Side-chain replacements in a nanobody against the chaperone NapD

Target, NapD from Rhodocyclales (possibly a single domain of the protein): MEEVHEEIHIAGILVQVRPEHAATVSRQVAAMPNAEVCAQGEGGKLVVVCESEGADAMLALLAAIRELPGVANVALVYQHAESRSAMEEEISDEADSTRVL

Starting nanobody: QVQLVESGGGLVRPGGSLRLSCAASGSALIFVFMGWYRQAPGKQRELVARITYLGRTRYADSVKGRFTISRDNAKNAVYLQMNSLKPEDTAVYYCNAGMLGADDPEYWGQGTQVTVSS

Co-folded model of the target and the binder:
Amino acid sequence: MEEVHEEIHIAGILVQVRPEHAATVSRQVAAMPNAEVCAQGEGGKLVVVCESEGADAMLALLAAIRELPGVANVALVYQHAESRSAMEEEISDEADSTRVL
Amino acid sequence: QVQLVESGGGLVRPGGSLRLSCAASGSALIFVFMGWYRQAPGKQRELVARITYLGRTRYADSVKGRFTISRDNAKNAVYLQMNSLKPEDTAVYYCNAGMLGADDPEYWGQGTQVTVSS
């Protein structure tokens, strides 16, 4: 039986928090094993990167962030999913017939 | 105006080591992944290693156990420690990165030559 490996998912999200909760929410996100606060903007905005194996795990992670006390909104601003192995991805070879050093 | 600048390539004997570095020029950049590809004469370009913002890594089978990728998110830099080098590791090594929120999702460096020869 050939095992199907899950895709690697990467999401960038904008988390709007009530300003008085921004530090607490930042610490709570930093404690999550698959998320990190990348930047903090004005008005309680946090830019967060999330990574998961598979779409279901990503949805669960976003839901967990949305449920943190003080979080008013979570907006997806970047999404990327990779096949289970990027090394199996073919690279086009239609360049010239000679290799250049 | 993002530039990826590689350094650390050179000539080394089999069994030796090299450390490649790549840093992004620019401000306030978030790279969701950074990594290294290589292309040898007469061969297709191949992924060598990639690391995500949170530190998840992937390696080509041919380099597992010998190469280690790492990154410094504060400096927007990625590194490749290459140990136990073999002649078949000879190639031009290219830094590659994907930026959060960019319309053009990937950036490439100009490449640095690594030559492993006795």

The site lies mostly on strands of the target. It includes the hydrophobic residues I10, C38, V47, V49, V77 and Y78, the acidic residues E36, E51 and E82, and the loop residues N34, E53, R84 and M87. Numbering runs sequentially along each chain, with no antibody scheme applied.

All structures and binding outcomes here are computed, and none is measured. Every replacement is in the nanobody, and each mutant is made from and compared with the baseline, the best design up to that point.

The first mutant is R to G at position 56, in CDR2. R56 hydrogen-bonds to the target's N34 and forms salt bridges with its E51 and E53. Under this replacement, predicted binding is far worse. The mutant has no reliable bound structure. Glycine removes a positive charge from between two carboxylates and loosens the loop backbone, and either change could be responsible.

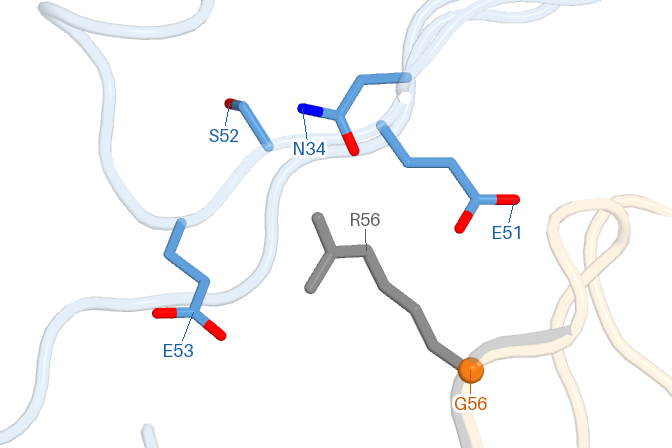
R to G at position 56, laid onto the baseline pose near target N34, E51 and E53, with the old side chain in gray, the new one in orange and target residues in blue. These views use one predicted model apiece and draw its polar contacts as dashes; the text counts only contacts that most of the models share.

Next is Y to F at position 53, also in CDR2. Y53 rests against target E36, C38 and V49, and its backbone hydrogen-bonds to E51. Should this replacement be made, recognition of the target is expected to deteriorate sharply. No placement of the nanobody can be trusted. Only a hydroxyl is removed, so the polar tip of the ring appears to matter, although the baseline contacts show no hydrogen bond from it that would explain why.

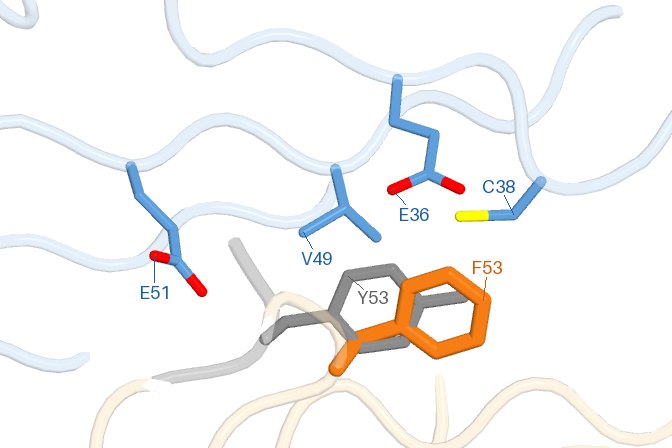
Y to F at position 53, with target E36, C38, V49 and E51.

The following mutant combines L to F at position 54 with L to N at position 100. L54, in CDR2, lies against target N34, A35, E36 and E51, with a backbone hydrogen bond to E51. L100, in CDR3, leans on target Y78. The predicted call for the pair: far worse. The binding mode becomes uncertain. One leucine gains bulk and the other gives way to a polar amide, and their effects cannot be separated here.

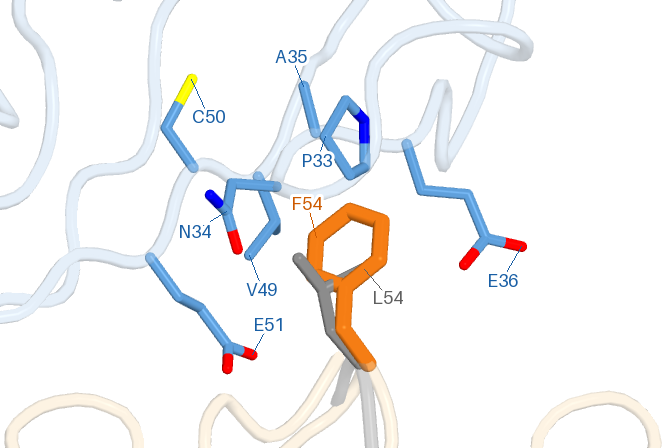
L to F at position 54, laid onto the baseline pose among target N34, A35, E36 and E51.

Another mutant is Y to D at position 53, replacing the ring that covers target E36, C38 and V49. Under this replacement, modelled binding is far worse, and no dependable complex emerges. Aspartate is probably too short to cover that surface, and it would bring a negative charge close to the target's E36 and E51.

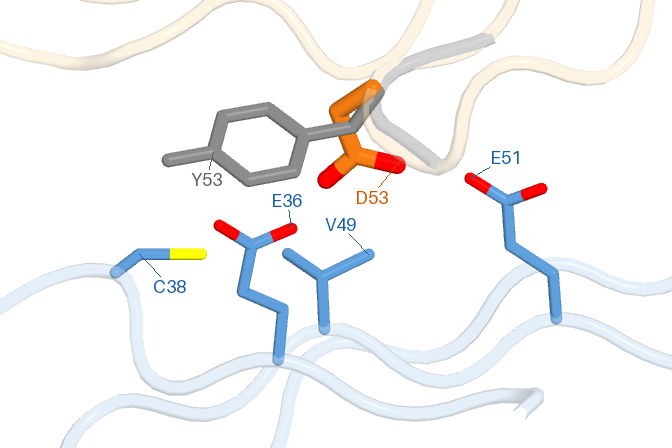
Y to D at position 53, laid onto the baseline pose beside target E36, C38, V49 and E51.

V to Y at position 32 comes together with L to K at position 54. V32, in CDR1, sits against target I10 and Y78, while L54 contacts the target's N34 to E36 stretch and E51. Should both be made, recognition is predicted to fall off steeply. The nanobody has no convincing position on the target. Tyrosine may crowd a space that suits valine, and lysine, despite the acids nearby, may be a poor substitute for leucine's branched hydrocarbon. Either could account for the loss.

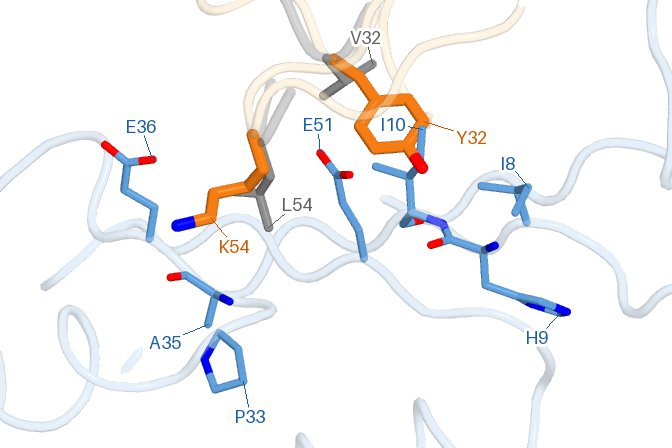
V to Y at position 32 and L to K at position 54, laid onto the baseline pose near target I10, A35, E36 and E51.

The next pair is Y to F at position 59, in CDR2, and D to G at position 104, in CDR3. Y59 only grazes target M87, and D104 has no consistent contact. The computed call: better. F59 still grazes M87, G104 brushes target Y78, and the nanobody's R58 gains a salt bridge with target E82. Dropping a negative charge may help against an acidic target, and glycine may let CDR3 settle differently, but neither replacement is tested alone. Both enter the baseline.

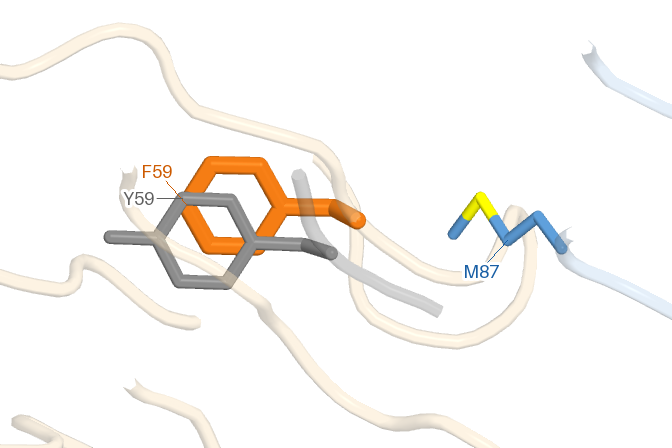
Y to F at position 59, with target M87.

L to F at position 54 now appears with G to F at position 101. L54 holds its contacts with target N34, A35, E36 and E51, and G101, in CDR3, lightly touches target V77 and Y78. Under these replacements, predicted binding is far worse.

F54 extends to target V49 and C50, and F101 lies on target V47, V77 and Y78, but the nanobody shifts. Its Y53 gains a hydrogen bond to E36 and its R56 leans on E53. However, the backbone bonds from positions 53 and 54 to E51 disappear, as does the packing of T52 on E51 and of Y53 on C38. The rings seem to win new contacts by displacing CDR2, though which ring does so is unresolved.

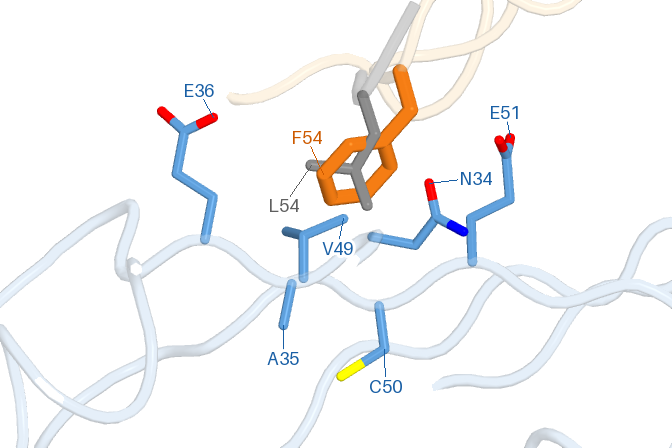
L to F at position 54, with target N34, A35, E36, V49, C50 and E51.

Two CDR2 arginines change together: R to K at position 50 and R to S at position 56. In this baseline R50 pairs with target E82 and E90, and R56 engages target N34, E51 and E53. Should both be made, recognition is expected to deteriorate.

K50 keeps only the salt bridge to E82, and S56 makes a hydrogen bond to E51 in place of the arginine's network. The nanobody's L54 reaches target C50, but both it and Y53 lose their backbone bonds to E51. Arginine's broad charged group can span neighboring carboxylates, and losing that reach at either position is a plausible cause.

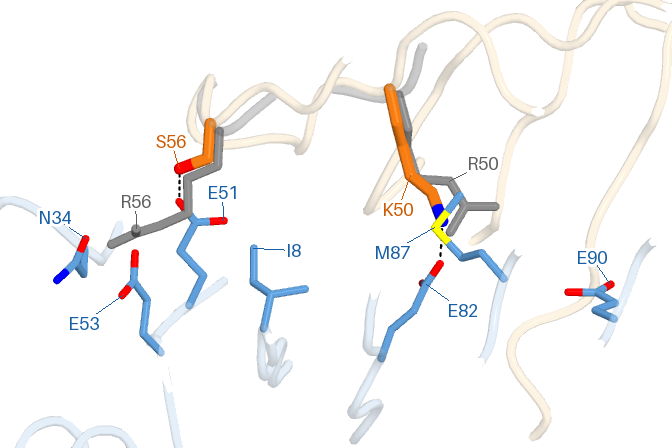
R to K at position 50 and R to S at position 56, with target N34, E51, E53, E82 and E90.

Next comes G to S at position 101, where glycine makes only glancing contact with target V77 and Y78. The predicted call: better. Serine touches the same residues just as lightly, but the pose moves and the neighboring L100 now packs against target G12 and V47. The benefit is probably indirect, with a less flexible backbone helping to seat that leucine. S101 is carried forward.

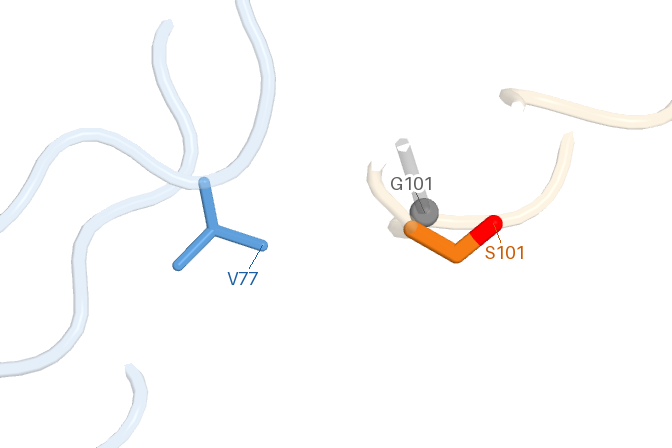
G to S at position 101, with target V77.

L to Q at position 54 changes only the leucine lying against target N34, A35, E36 and E51. Under this replacement, computed binding is far worse, with no credible docked structure. Glutamine is similar in size but polar. Although much of the surrounding target is polar too, the position seems to call for hydrocarbon that can lie against backbone and the stems of side chains.

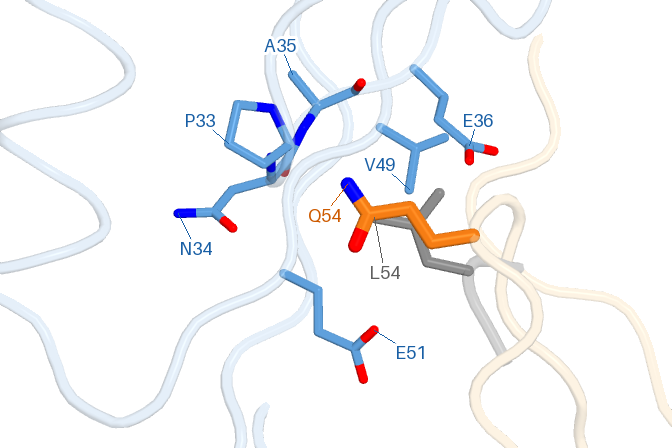
L to Q at position 54, with target N34, A35, E36, V49 and E51.

The next mutant is S to T at position 101, where serine skims target V77 and Y78. Should this be made, recognition is predicted to weaken. Threonine keeps the same faint contacts while the pose shifts, so the contacts do not explain the drop. A side chain branched close to the backbone may disturb the loop shape that serine allows.

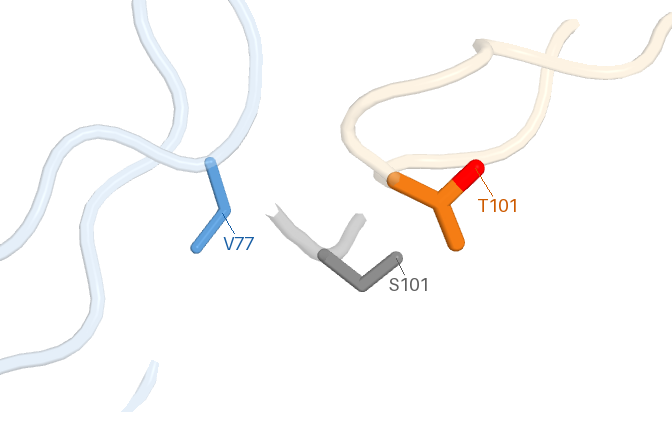
S to T at position 101, with target V77.

Y to H at position 53 again replaces the tyrosine that spans target E36, C38 and V49 and bonds through its backbone to E51. The modelled call: far worse. The nanobody moves, and H53 retains only the contact with C38. Taken with phenylalanine and aspartate, this suggests that neither a ring nor polarity is enough, and that the site favors tyrosine's full length and shape.

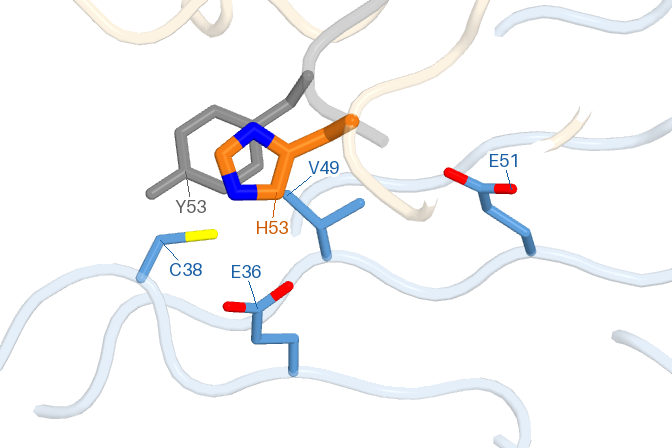
Y to H at position 53, with target E36, C38, V49 and E51.

G to T at position 98 alters a CDR3 residue that has no lasting contact with the target. Under this replacement, predicted binding is better. T98 itself only brushes target Y78, but the pose adjusts and CDR1 gains contacts: I30 with target V47, and F33 with target I10 and H80. Threonine may firm up the base of CDR3 and so help the adjacent loop meet the target's strands. T98 joins the baseline.

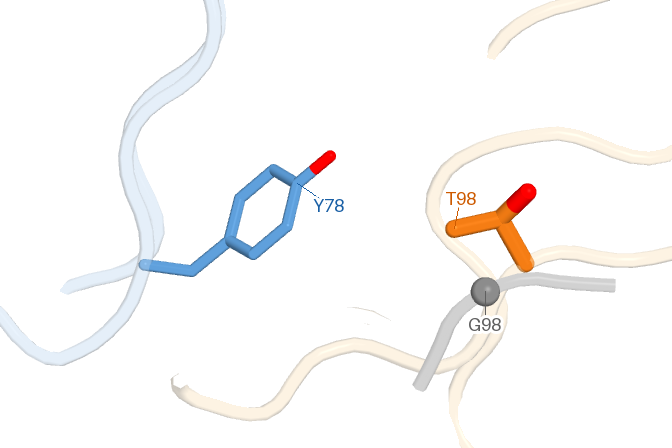
G to T at position 98, with target Y78.

Next is A to P at position 102, in CDR3. A102 makes a backbone-to-backbone hydrogen bond with target V77. Should this replacement be made, recognition is expected to continue essentially unaltered. Proline, which has no amide hydrogen to donate, loses the bond and just touches V77. Either the bond contributes little or a stiffer loop makes up for it. The baseline keeps alanine.

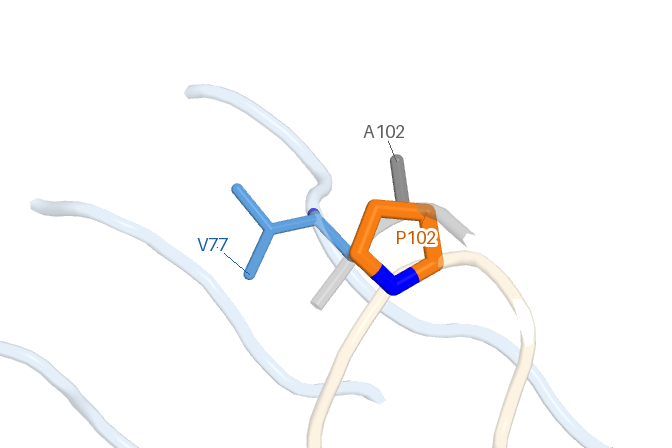
A to P at position 102, with target V77.

E to Q at position 106 neutralizes a CDR3 residue with no persistent target contact. The computed call: no real difference. Q106 also stays clear of the target, so this charge is probably too far from the interface to matter. The replacement is not kept.

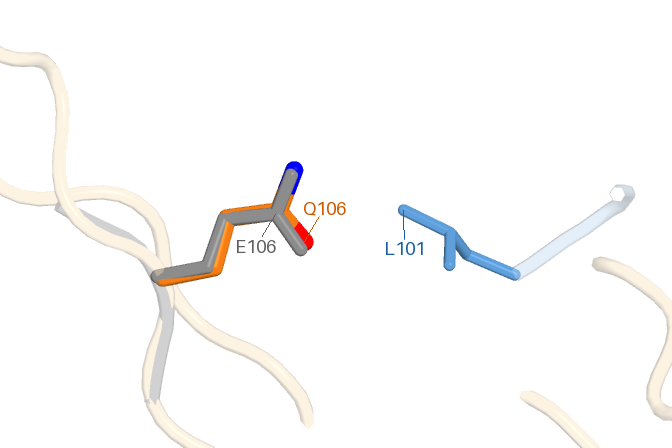
E to Q at position 106, with the baseline nanobody laid onto the mutant's pose and the target's L101 drawn.

F to L at position 33 is combined with A to P at position 102. F33, in CDR1, rests on target I10 and H80, and A102 has its backbone bond to target V77. Under these replacements, predicted binding is about the same. The pose shifts, L33 keeps I10 but loses H80, and both P102 and L100 pack against V77. Since proline alone also changes little, position 33 appears to tolerate a smaller hydrophobic residue, at least in this pairing. The baseline stands.

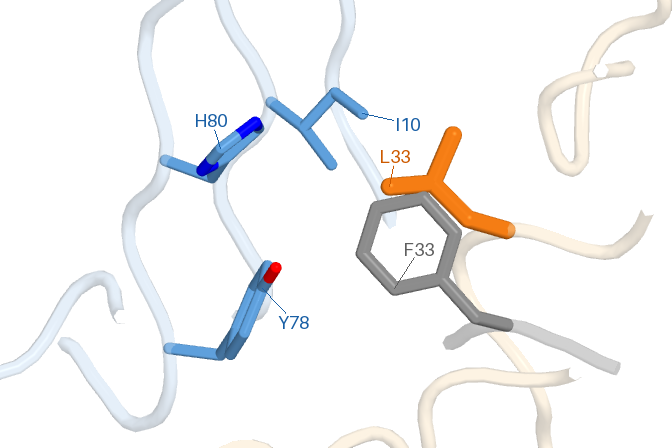
F to L at position 33, with target I10, Y78 and H80.

L to I at position 54 exchanges the leucine against target N34, A35, E36 and E51 for its isomer. Should this be made, recognition is predicted to deteriorate. I54 preserves those contacts and the backbone bond to E51, and adds target V49. Elsewhere, the nanobody's Y53 loses its own backbone bond to E51, and its V32 comes off target I10. Hydrophobicity alone is thus not enough, and moving the branch nearer the backbone probably upsets how the loop sits.

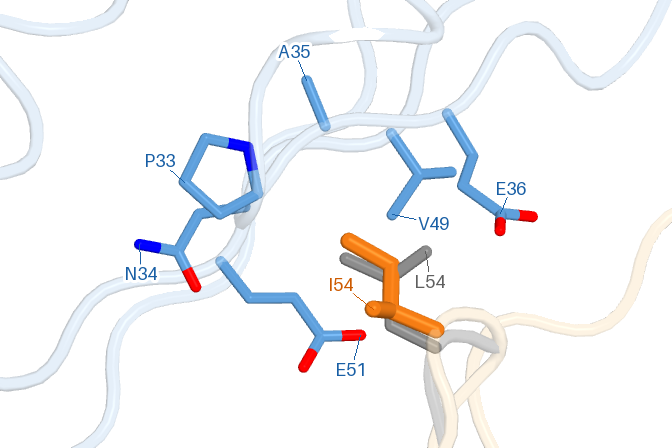
L to I at position 54, with target N34, A35, E36, V49 and E51.

L to H at position 54 is paired with R to G at position 58, both in CDR2. L54 has its usual contacts around target N34 to E36 and E51. R58 forms a salt bridge with target E82 and lies against target M87 and the like-charged R84. The predicted call: worse.

In a shifted pose, H54 hydrogen-bonds to the target backbone at N34, A35 and V49 and reaches C50, while G58 merely grazes M87. The nanobody's R50 moves against M87, and its R56 comes close to the positive R84. Positions 53 and 54 both lose their backbone bonds to E51. The new hydrogen bonds apparently fail to offset these losses and the missing salt bridge, and the cost cannot be assigned to one replacement.

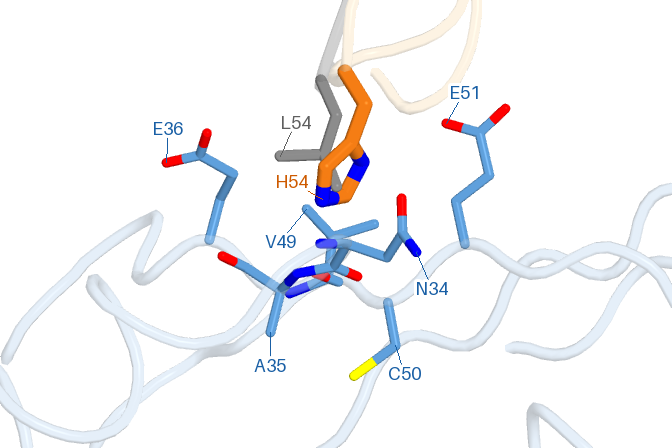
L to H at position 54, with target N34, A35, E36, V49, C50 and E51.

L to F at position 100 enlarges the CDR3 residue that sits on target G12 and Y78. Under this replacement, modelled binding is far worse. F100 keeps both contacts and adds target V47, V49 and V77, but the pose shifts and the nanobody's T52 no longer packs against target E51. The ring probably takes more room than this hydrophobic patch offers, levering the nanobody out of position.

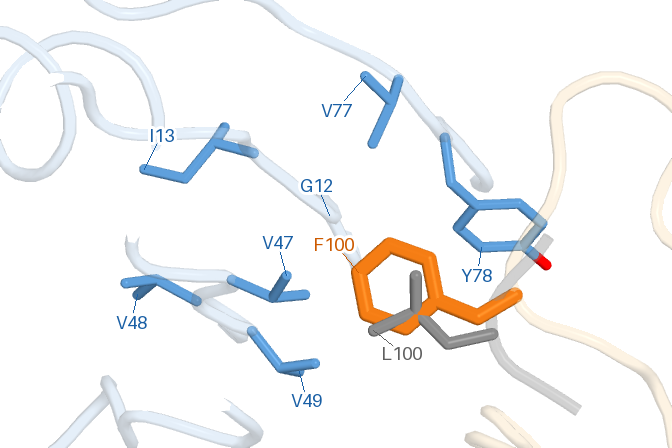
L to F at position 100, with target G12, V47, V49, V77 and Y78.

The best design overall carries Y to F at position 59, G to T at position 98, G to S at position 101 and D to G at position 104. Its interface is modelled with confidence, and its predicted binding is far better than that of the starting nanobody.

Final nanobody: QVQLVESGGGLVRPGGSLRLSCAASGSALIFVFMGWYRQAPGKQRELVARITYLGRTRFADSVKGRFTISRDNAKNAVYLQMNSLKPEDTAVYYCNATMLSADGPEYWGQGTQVTVSS

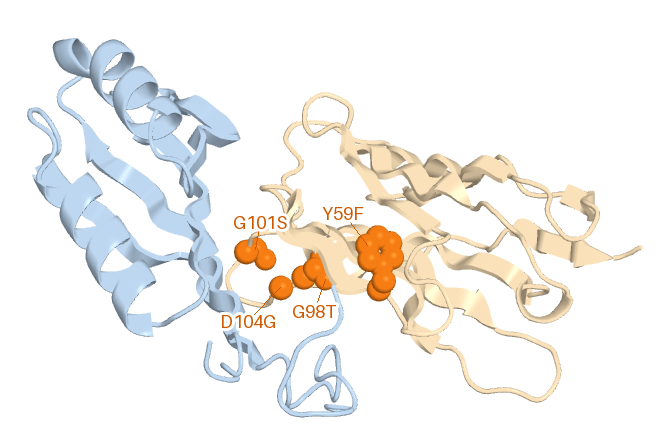
The whole final complex, with the target in pale blue, the nanobody in pale orange and the side chains that differ from the start as orange spheres.

Against this target, the predictions favor a CDR2 that stays closely fitted around the target's E51. That means tyrosine at position 53 over target E36, C38 and V49, leucine at position 54 against target N34 to E36, and hydrogen bonds to E51 from T52 and from the backbones of 53 and 54. Arginine is favored at position 56, facing target E51 and E53. Arginines at 50 and 58 pair with target E82, though they are only ever changed alongside another residue.

On the hydrophobic part of the site, the favored design sets I30 on target C38 and V47, V32 on target I10 and Y78, F33 on target I10 and H80, and L100 on target G12 and Y78. Positions 33, 102 and 106 show some tolerance. The predicted gains come from residues that scarcely touch the target: threonine at 98, serine at 101, and phenylalanine at 59 together with glycine at 104. These seem to work by seating other side chains better.

The predictions disfavor every replacement tried for Y53 or L54, however conservative, along with removing the charge at 56, branching at 101 and an aromatic ring at 100. Extra contacts are a poor guide here when they come at the expense of CDR2's hold on the target's E51.